# Mutant notes on a minibinder for an ATP-cone domain

The target is the ATP-cone domain-containing protein from Candidatus Saccharibacteria bacterium.

Target sequence: MNEPHVLKRKTGQPEKFDALKLHSSIVAACLAVRAHDGEAHITAERVCRHVLDWLTTKSEVTSADIRRIAATHLSNYHSEAGYMYEHHSLMV

Starting binder sequence: MNKKEIREKMEKFKDMSPSDQVKVAQQLIELLEEQEDKIAQDLFNAYKEDLKTYHRLIKKKAKGEPLSKKEKRELYTSGVLLQIAANYLANLV

A model of the two together, with the target as the first chain:
Amino acid sequence: MNEPHVLKRKTGQPEKFDALKLHSSIVAACLAVRAHDGEAHITAERVCRHVLDWLTTKSEVTSADIRRIAATHLSNYHSEAGYMYEHHSLMV
Amino acid sequence: MNKKEIREKMEKFKDMSPSDQVKVAQQLIELLEEQEDKIAQDLFNAYKEDLKTYHRLIKKKAKGEPLSKKEKRELYTSGVLLQIAANYLANLV
Repeated sequence: MNEPHVLKRKTGQPEKFDALKLHSSIVAACLAVRAHDGEAHITAERVCRHVLDWLTTKSEVTSADIRRIAATHLSNYHSEAGYMYEHHSLMV
Repeated sequence: MNKKEIREKMEKFKDMSPSDQVKVAQQLIELLEEQEDKIAQDLFNAYKEDLKTYHRLIKKKAKGEPLSKKEKRELYTSGVLLQIAANYLANLV
């Protein structure tokens, strides 16, 4: 099973994709816009699944690419959460 | 299974044999299902389909049956998501 290389936006240095960090950021974005805890976890699972599926088609991505794809899918569930995720520093 | 055991299994999960991975995944889901904590119950509800997919495909792999490109993707994705659920459980308990 191939894992894509994630490149840091500014340095281009490779790093391992951190699915748990992504999931935690999505949960936080959902909670920030007052989604219920259960909805936040279900939404985070769905968005992470979409991102992971997308990643299987790539050999190299940036962290910005991952955030953009995650924000797109999150916006489909909660437009406010998607905006919060994409534009708030605590949602790294 | 206690918090220390969960962390140890989680760290080794992707290096385990397919049969051990099935056992650990089942144990984690049972622990999530048994927890009264709301977050643990939400994790169970979110990941029960990932367990079903993982269990089916890892059993197929253990039998030596080839996996399609789609099945390989599903196995990877469900495995990662189950590791996420395990990490949350380890941090809750």

Structures and binding effects alike were computed, the effects being judged in silico from how a model scored the interface; nothing here was measured.

## Where helices 3 and 4 meet the target

The first mutant, A46V/L81Q, changed one residue on each of two binder helices. In the parent, A46 on helix 3 packed against the target's I42, and L81 on helix 4 lay against E45, R49 and L52 of the target. The mutations were predicted to leave the binder's hold on the target much looser than the parent's, so the parent was kept. The model could not place the mutant with confidence, so no new contacts can be read. A likely factor is Q81, which puts a polar amide where a greasy side chain had met L52, though V46 may have contributed.

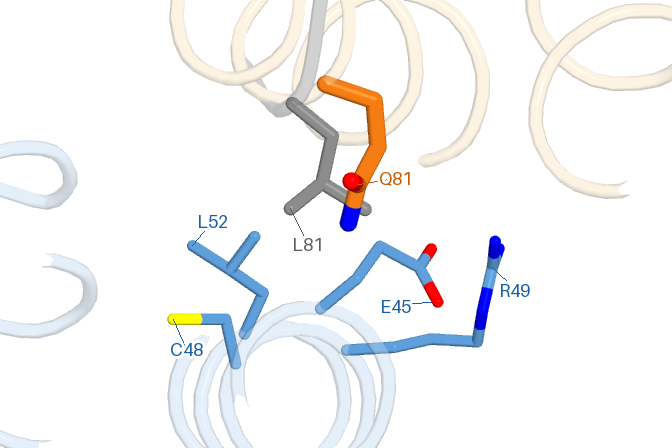
Close-up of L81Q, with the old side chain in gray, the new one in orange and target residues E45, C48, R49 and L52 in blue. Throughout, dashed lines are the polar contacts of just the one model drawn; the text goes by what most predictions agree on, which may be fewer bonds.

The L43H/V80R mutant also started from the original design. L43, on helix 3, had rested on the target's H41, and V80, on helix 4, on its L52. Within the binder, this pair of changes was predicted to decrease affinity for the target by a wide margin, and the parent stayed in place. No reliable docked arrangement came out. Both mutations swapped an apolar side chain for a polar or charged one, which probably suits these contacts poorly; the two effects cannot be separated.

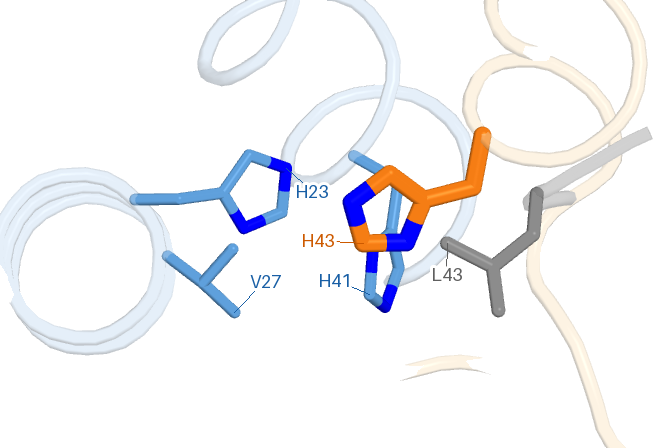
Close-up of L43H, laid onto the parent's pose, with target residues H23, V27 and H41.

Next came Y47L/Y76F. The parent's Y47, on helix 3, hydrogen-bonded to the target's H23 and packed on E45, while Y76, on helix 4, covered M1, E3, L52 and T56. The double mutant showed far poorer predicted binding and was not carried forward. Its pose was too uncertain to interpret. Each mutation removed a tyrosine hydroxyl, and L47 could no longer make the side-chain hydrogen bond to H23, a plausible part of the loss.

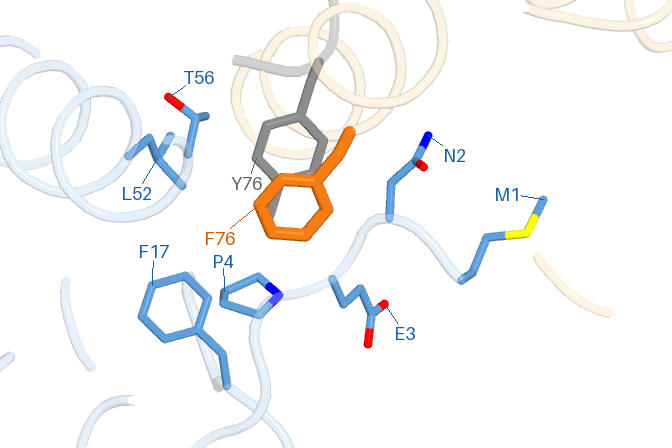
Close-up of Y76F, with target residues M1, N2, E3, P4, F17, L52 and T56.

The Y47H/R73Y mutant returned to Y47, with its H23 and E45 contacts, and added R73, a helix 4 residue that packed on the target's T56. The modelled hold on the target was much looser than before, and the parent stood. Again the model settled on no trustworthy placement. R73Y gave up a positive charge near the target's D53, and Y47H a large phenol ring; either could have hurt.

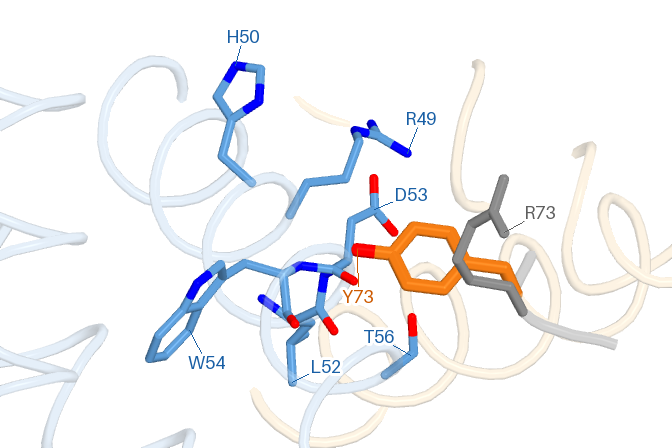
Close-up of R73Y, laid onto the parent's pose, with target residues R49, H50, L52, D53, W54 and T56.

## Helix 4 around the target's L52

The K14D/T77I/V80T/V93I mutant changed four positions. K14 on helix 1 and V93 in the C-terminal loop had no steady contact with the target. T77 on helix 4 packed on R49 and L52 and hydrogen-bonded to D53; V80 packed on L52. Within the binder, these changes were predicted to increase affinity for the target, and the mutant became the new parent. I77 now packed on L52 and D53, and T80 kept its contact with L52. Elsewhere, D42 gained packing on the target's I42 and Y88 a hydrogen bond to its D37, while Y47 lost its contact with E45. The extra apolar surface of I77 beside L52 may have outweighed the lost hydrogen bond, but the gain belongs to the set of four.

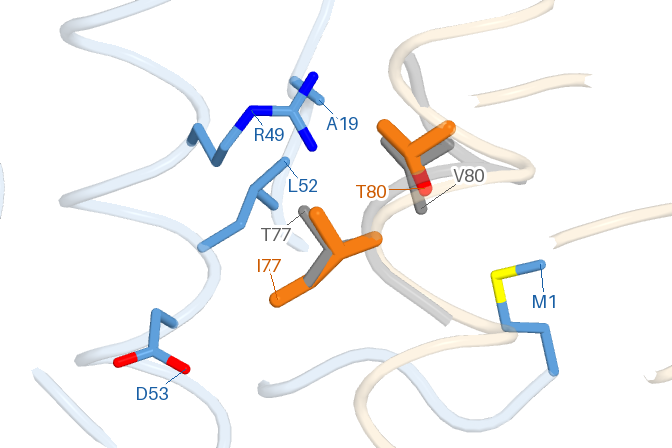
Close-up of T77I and V80T, with target residues M1, A19, R49, L52 and D53.

K12N/I77F tested the new isoleucine's position alongside K12, a helix 1 residue without a steady target contact. I77 had been packing on the target's L52 and D53. The variant showed much poorer predicted binding, and the parent was retained. No dependable pose emerged. F77 is still apolar but bulkier, so a problem of size is more likely than one of polarity.

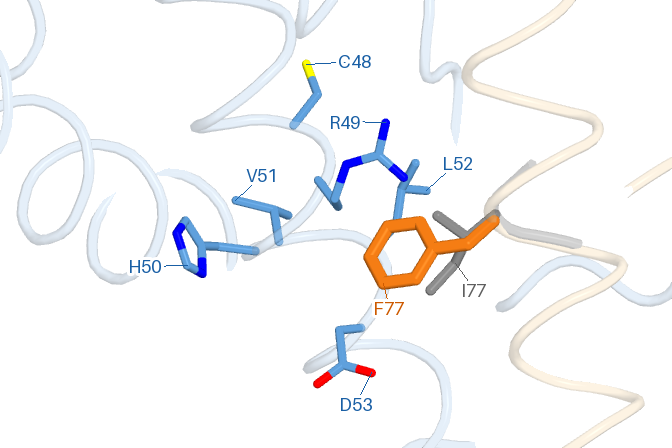
Close-up of I77F, laid onto the parent's pose, with target residues C48, R49, H50, V51, L52 and D53.

In R73F/Y76E, two neighbouring contacts changed. R73 formed a salt bridge with the target's D53 and packed on T56; Y76 packed on M1, L52 and T56. These mutations were predicted to leave the binder's grip far looser than the parent's, so neither was kept. The interface could not be modelled with confidence. F73 cannot form the salt bridge, and E76 replaces an aromatic ring with a charge beside L52; both are credible causes.

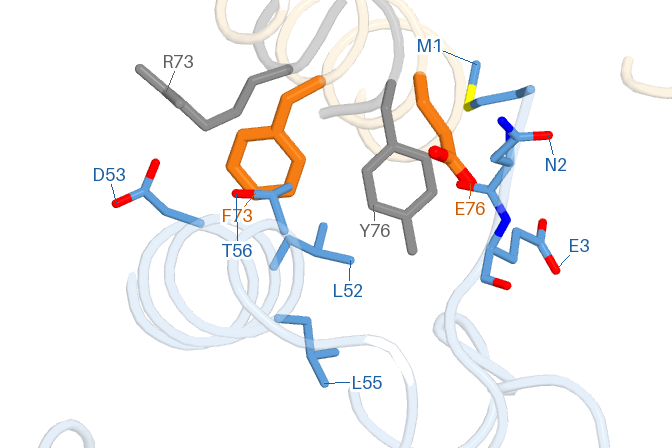
Close-up of R73F and Y76E, laid onto the parent's pose, with target residues M1, N2, E3, L52, D53, L55 and T56.

The L75A/L81F mutant paired a marginal contact with a fuller one. L75 made only slight contact with the target's M1, whereas L81 packed on R49 and L52. The two changes were predicted to decrease the binder's affinity for the target greatly, and the parent was unchanged. The contacts could not be resolved. F81 kept the apolar character but added bulk, which perhaps fitted badly.

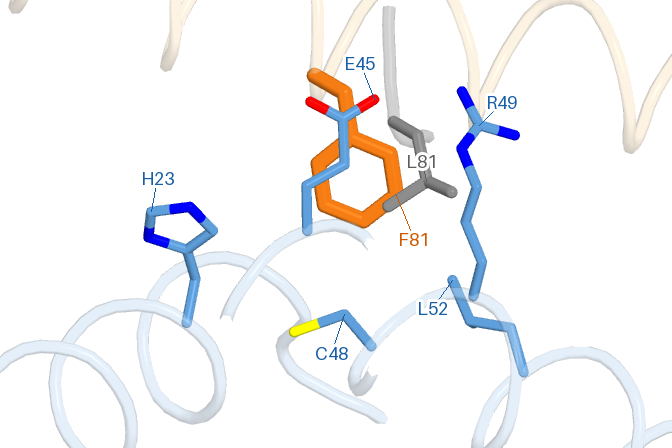
Close-up of L81F, with target residues H23, E45, C48, R49 and L52.

R73E/Y76R/I77Y/G79F altered four helix 4 residues. R73 had its salt bridge to the target's D53 and packing on T56, Y76 touched M1, L52 and T56, I77 touched L52 and D53, and G79 had no steady contact. The predicted binding of this mutant was far poorer, and the parent carried on. No firm pose was available. R73E would set a negative charge near D53, a likely source of repulsion, though the other three mutations could matter as much.

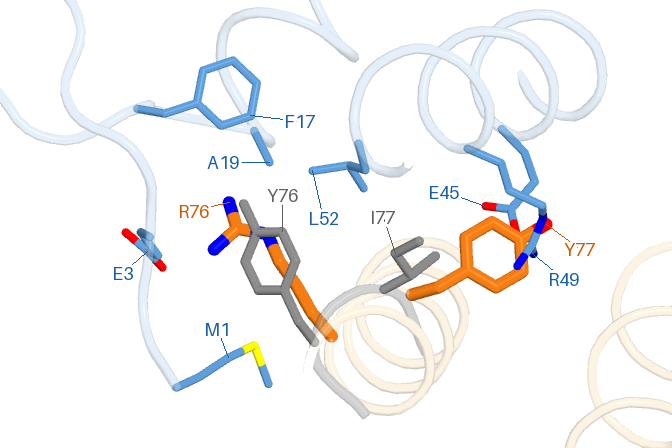
Close-up of Y76R and I77Y, laid onto the parent's pose, with target residues M1, E3, F17, A19, E45, R49 and L52.

## From I84 and Y88 to helix 2

D42L/L75V/I84P/Y88R spread across both helices. D42 packed on the target's I42, and L75 lightly met M1. I84 packed on A19, L20 and H23, while Y88 packed on D37 and H41 and hydrogen-bonded to D37. The modelled hold became much looser than the parent's, and the parent was kept. The predicted placement was unreliable. Proline commonly disrupts the middle of a helix, so I84P is a strong suspect, but not an isolated one.

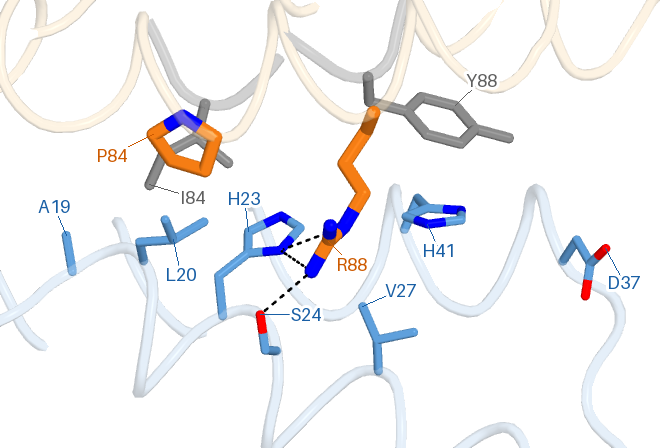
Close-up of Y88R and I84P, with target residues A19, L20, H23, S24, V27, D37 and H41.

D42E/I77L/L81I/I84F made gentler substitutions at four contact positions. In the parent, D42 met the target's I42, I77 met L52 and D53, L81 met R49 and L52, and I84 met A19, L20 and H23. Together the changes were predicted to decrease affinity sharply, leaving the parent in place. This time contacts could be read, in a shifted pose. E42 made only slight contact with G38 and I42, L77 kept L52 alone, and I81 moved to E45. F84 kept its old partners and added E45 and C48; Y47 regained E45, and Y88 lost its hydrogen bond to D37. The bulk of F84 may have forced the shift, gaining contacts there while others weakened.

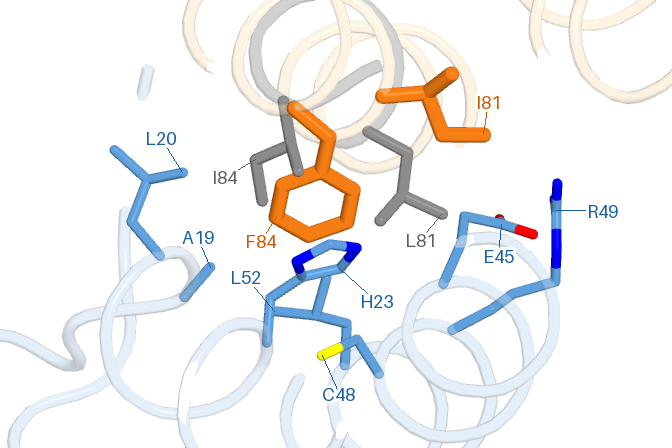
Close-up of I84F and L81I, with target residues A19, L20, H23, E45, C48, R49 and L52.

The Q21R/D37E mutant changed two helix 2 residues, neither with a steady target contact. It showed better predicted binding and became the parent. R21 and E37 still made no steady contact, but the pose shifted: D42 exchanged I42 for G38, A46 gained H41 and I42, L43 lost I42, and Y88 lost its hydrogen bond to D37. These mixed contacts do not explain the gain.

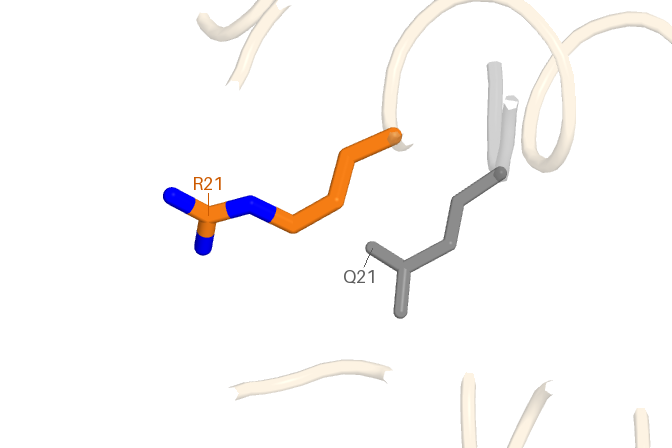
Close-up of Q21R, with no target residue close enough to be drawn.

Y47T/E74Y/S78Q/I84V began from that new parent. Y47 hydrogen-bonded to the target's H23 and packed on H23 and E45; E74 formed a salt bridge with R49, which S78 only grazed; I84 packed on A19, L20 and H23. The mutations were predicted to leave the binder's hold far looser, and the parent remained. No pose was secure enough to compare. E74Y removed a charge paired with R49, a reasonable partial cause, while T47 and V84 are both smaller than the residues they replaced.

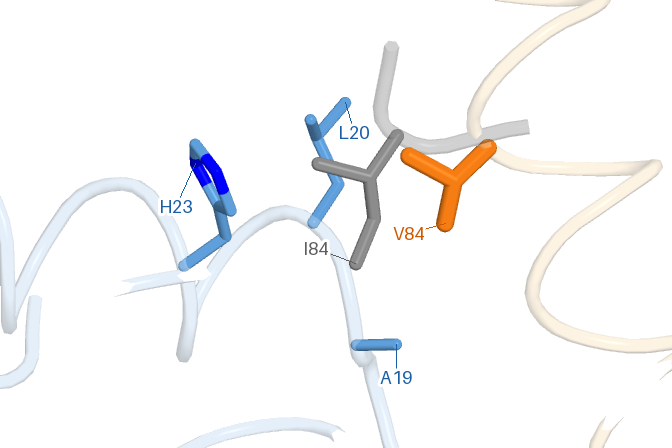
Close-up of I84V, with target residues A19, L20 and H23.

## Y76 and the approach to helix 3

E36R/Y76F joined a helix 2 residue without a steady contact to Y76, which now packed on the target's E3, L52 and T56. Within the binder, the pair was predicted to decrease affinity strongly, and the parent was kept. R36 still met nothing steadily. F76 packed on M1 and T56, no longer on E3 or L52; L81 gained E45 and Y47 lost H23. The missing hydroxyl may matter at position 76, but E36R clouds the comparison.

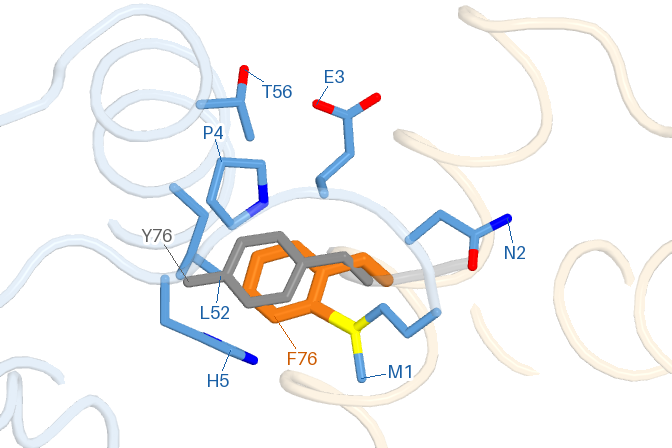
Close-up of Y76F, with target residues M1, N2, E3, P4, H5, L52 and T56.

D42T/Y76F kept the same phenylalanine with a different partner. D42's side chain hydrogen-bonded to the backbone of the target's G38 and packed there; Y76 had the E3, L52 and T56 contacts. This variant showed plainly poorer predicted binding, without the large drop of the previous mutant, and was set aside. T42 still packed on G38 but lost the hydrogen bond, and F76 kept L52 and T56 but not E3. Those losses fit the result, without dividing it between the two mutations.

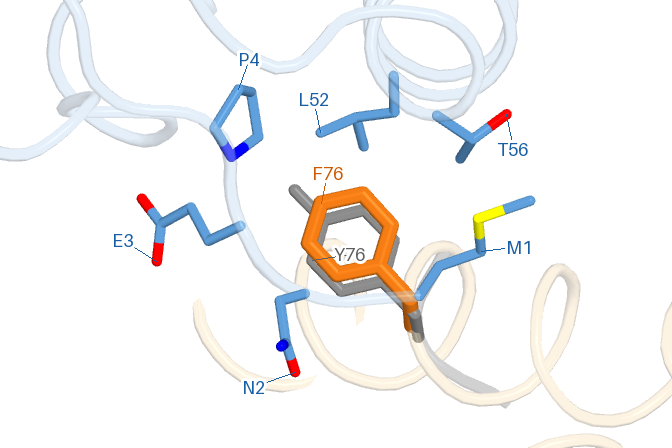
Close-up of Y76F, with target residues M1, N2, E3, P4, L52 and T56.

A40D/N87Q changed a loop residue without a steady contact, just before helix 3, and a helix 4 residue that packed on the target's L20. The predicted hold was tighter than the parent's, so both mutations were carried forward. D40 now packed on G38, and Q87 kept L20. L43 gained I42, I77 gained T56 and I84 gained C48, while D42 lost G38 and A46 lost both H41 and I42. The longer Q87 side chain held its contact, but the gain cannot be assigned to either mutation.

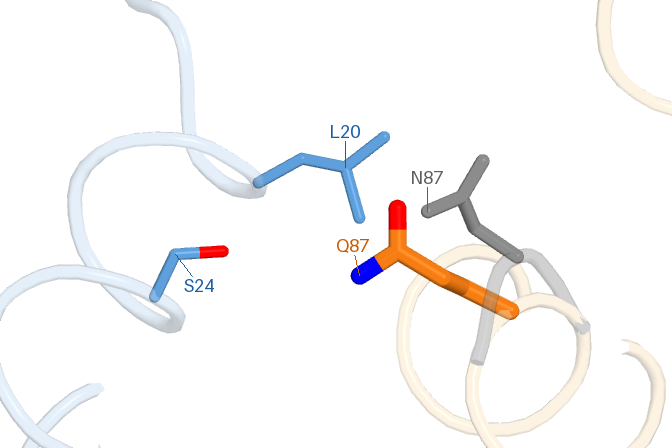
Close-up of N87Q, with target residues L20 and S24.

This last mutant was the overall best, predicted to bind far better than the starting design, with a confidently modelled interface. It carries K14D, Q21R, D37E, A40D, T77I, V80T, N87Q and V93I.

Final binder sequence: MNKKEIREKMEKFDDMSPSDRVKVAQQLIELLEEQEEKIDQDLFNAYKEDLKTYHRLIKKKAKGEPLSKKEKRELYISGTLLQIAAQYLANLI

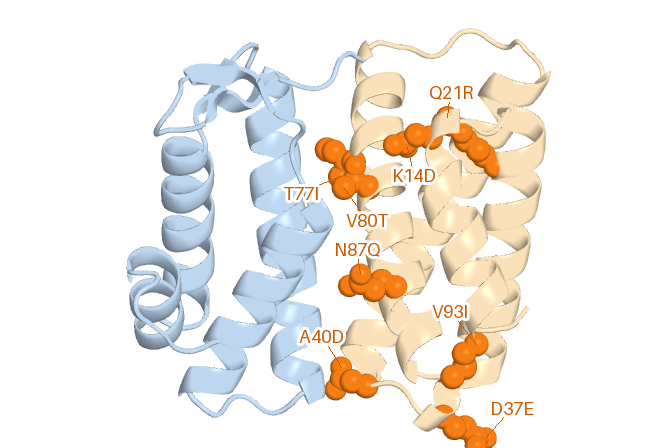
The whole final complex, with the target in pale blue, the binder in pale orange and the side chains that differ from the start as orange spheres.

## What this target wants from a binder

The predictions favor a helix 4 that lays apolar side chains along the target's L52, flanked by matched charges. Isoleucine at 77 arrived in an improved set, while phenylalanine, tyrosine and leucine there all came in mutants that fared far worse. L81 looks similarly demanding: glutamine, phenylalanine and isoleucine each appeared in a losing combination. Position 80 accepted threonine, which still packed on L52; arginine came with a large predicted loss.

Y76 is best left a tyrosine, beside M1, E3, L52 and T56. Every mutant that replaced it was predicted to be worse, though always with another mutation present. An arginine at 73 suits the neighbourhood of D53, and a glutamate at 74 pairs with R49. At 84, isoleucine packs on L20, H23 and C48; proline, phenylalanine and valine all came with large losses.

On helix 3, an apolar L43 beside H41 and I42 and a tyrosine at 47 near H23 and E45 are the safer choices, while D50 offers R49 a charge partner. Away from the main contacts, changes on helices 1 and 2 and in the loops accompanied some of the gains, for reasons the contacts leave open. What the predictions advise against is polar or charged groups facing L52, extra bulk at 77 or 81, and lost charge pairs at 73 or 74. Since no mutation was tested alone, each of these lessons is a leaning rather than a rule.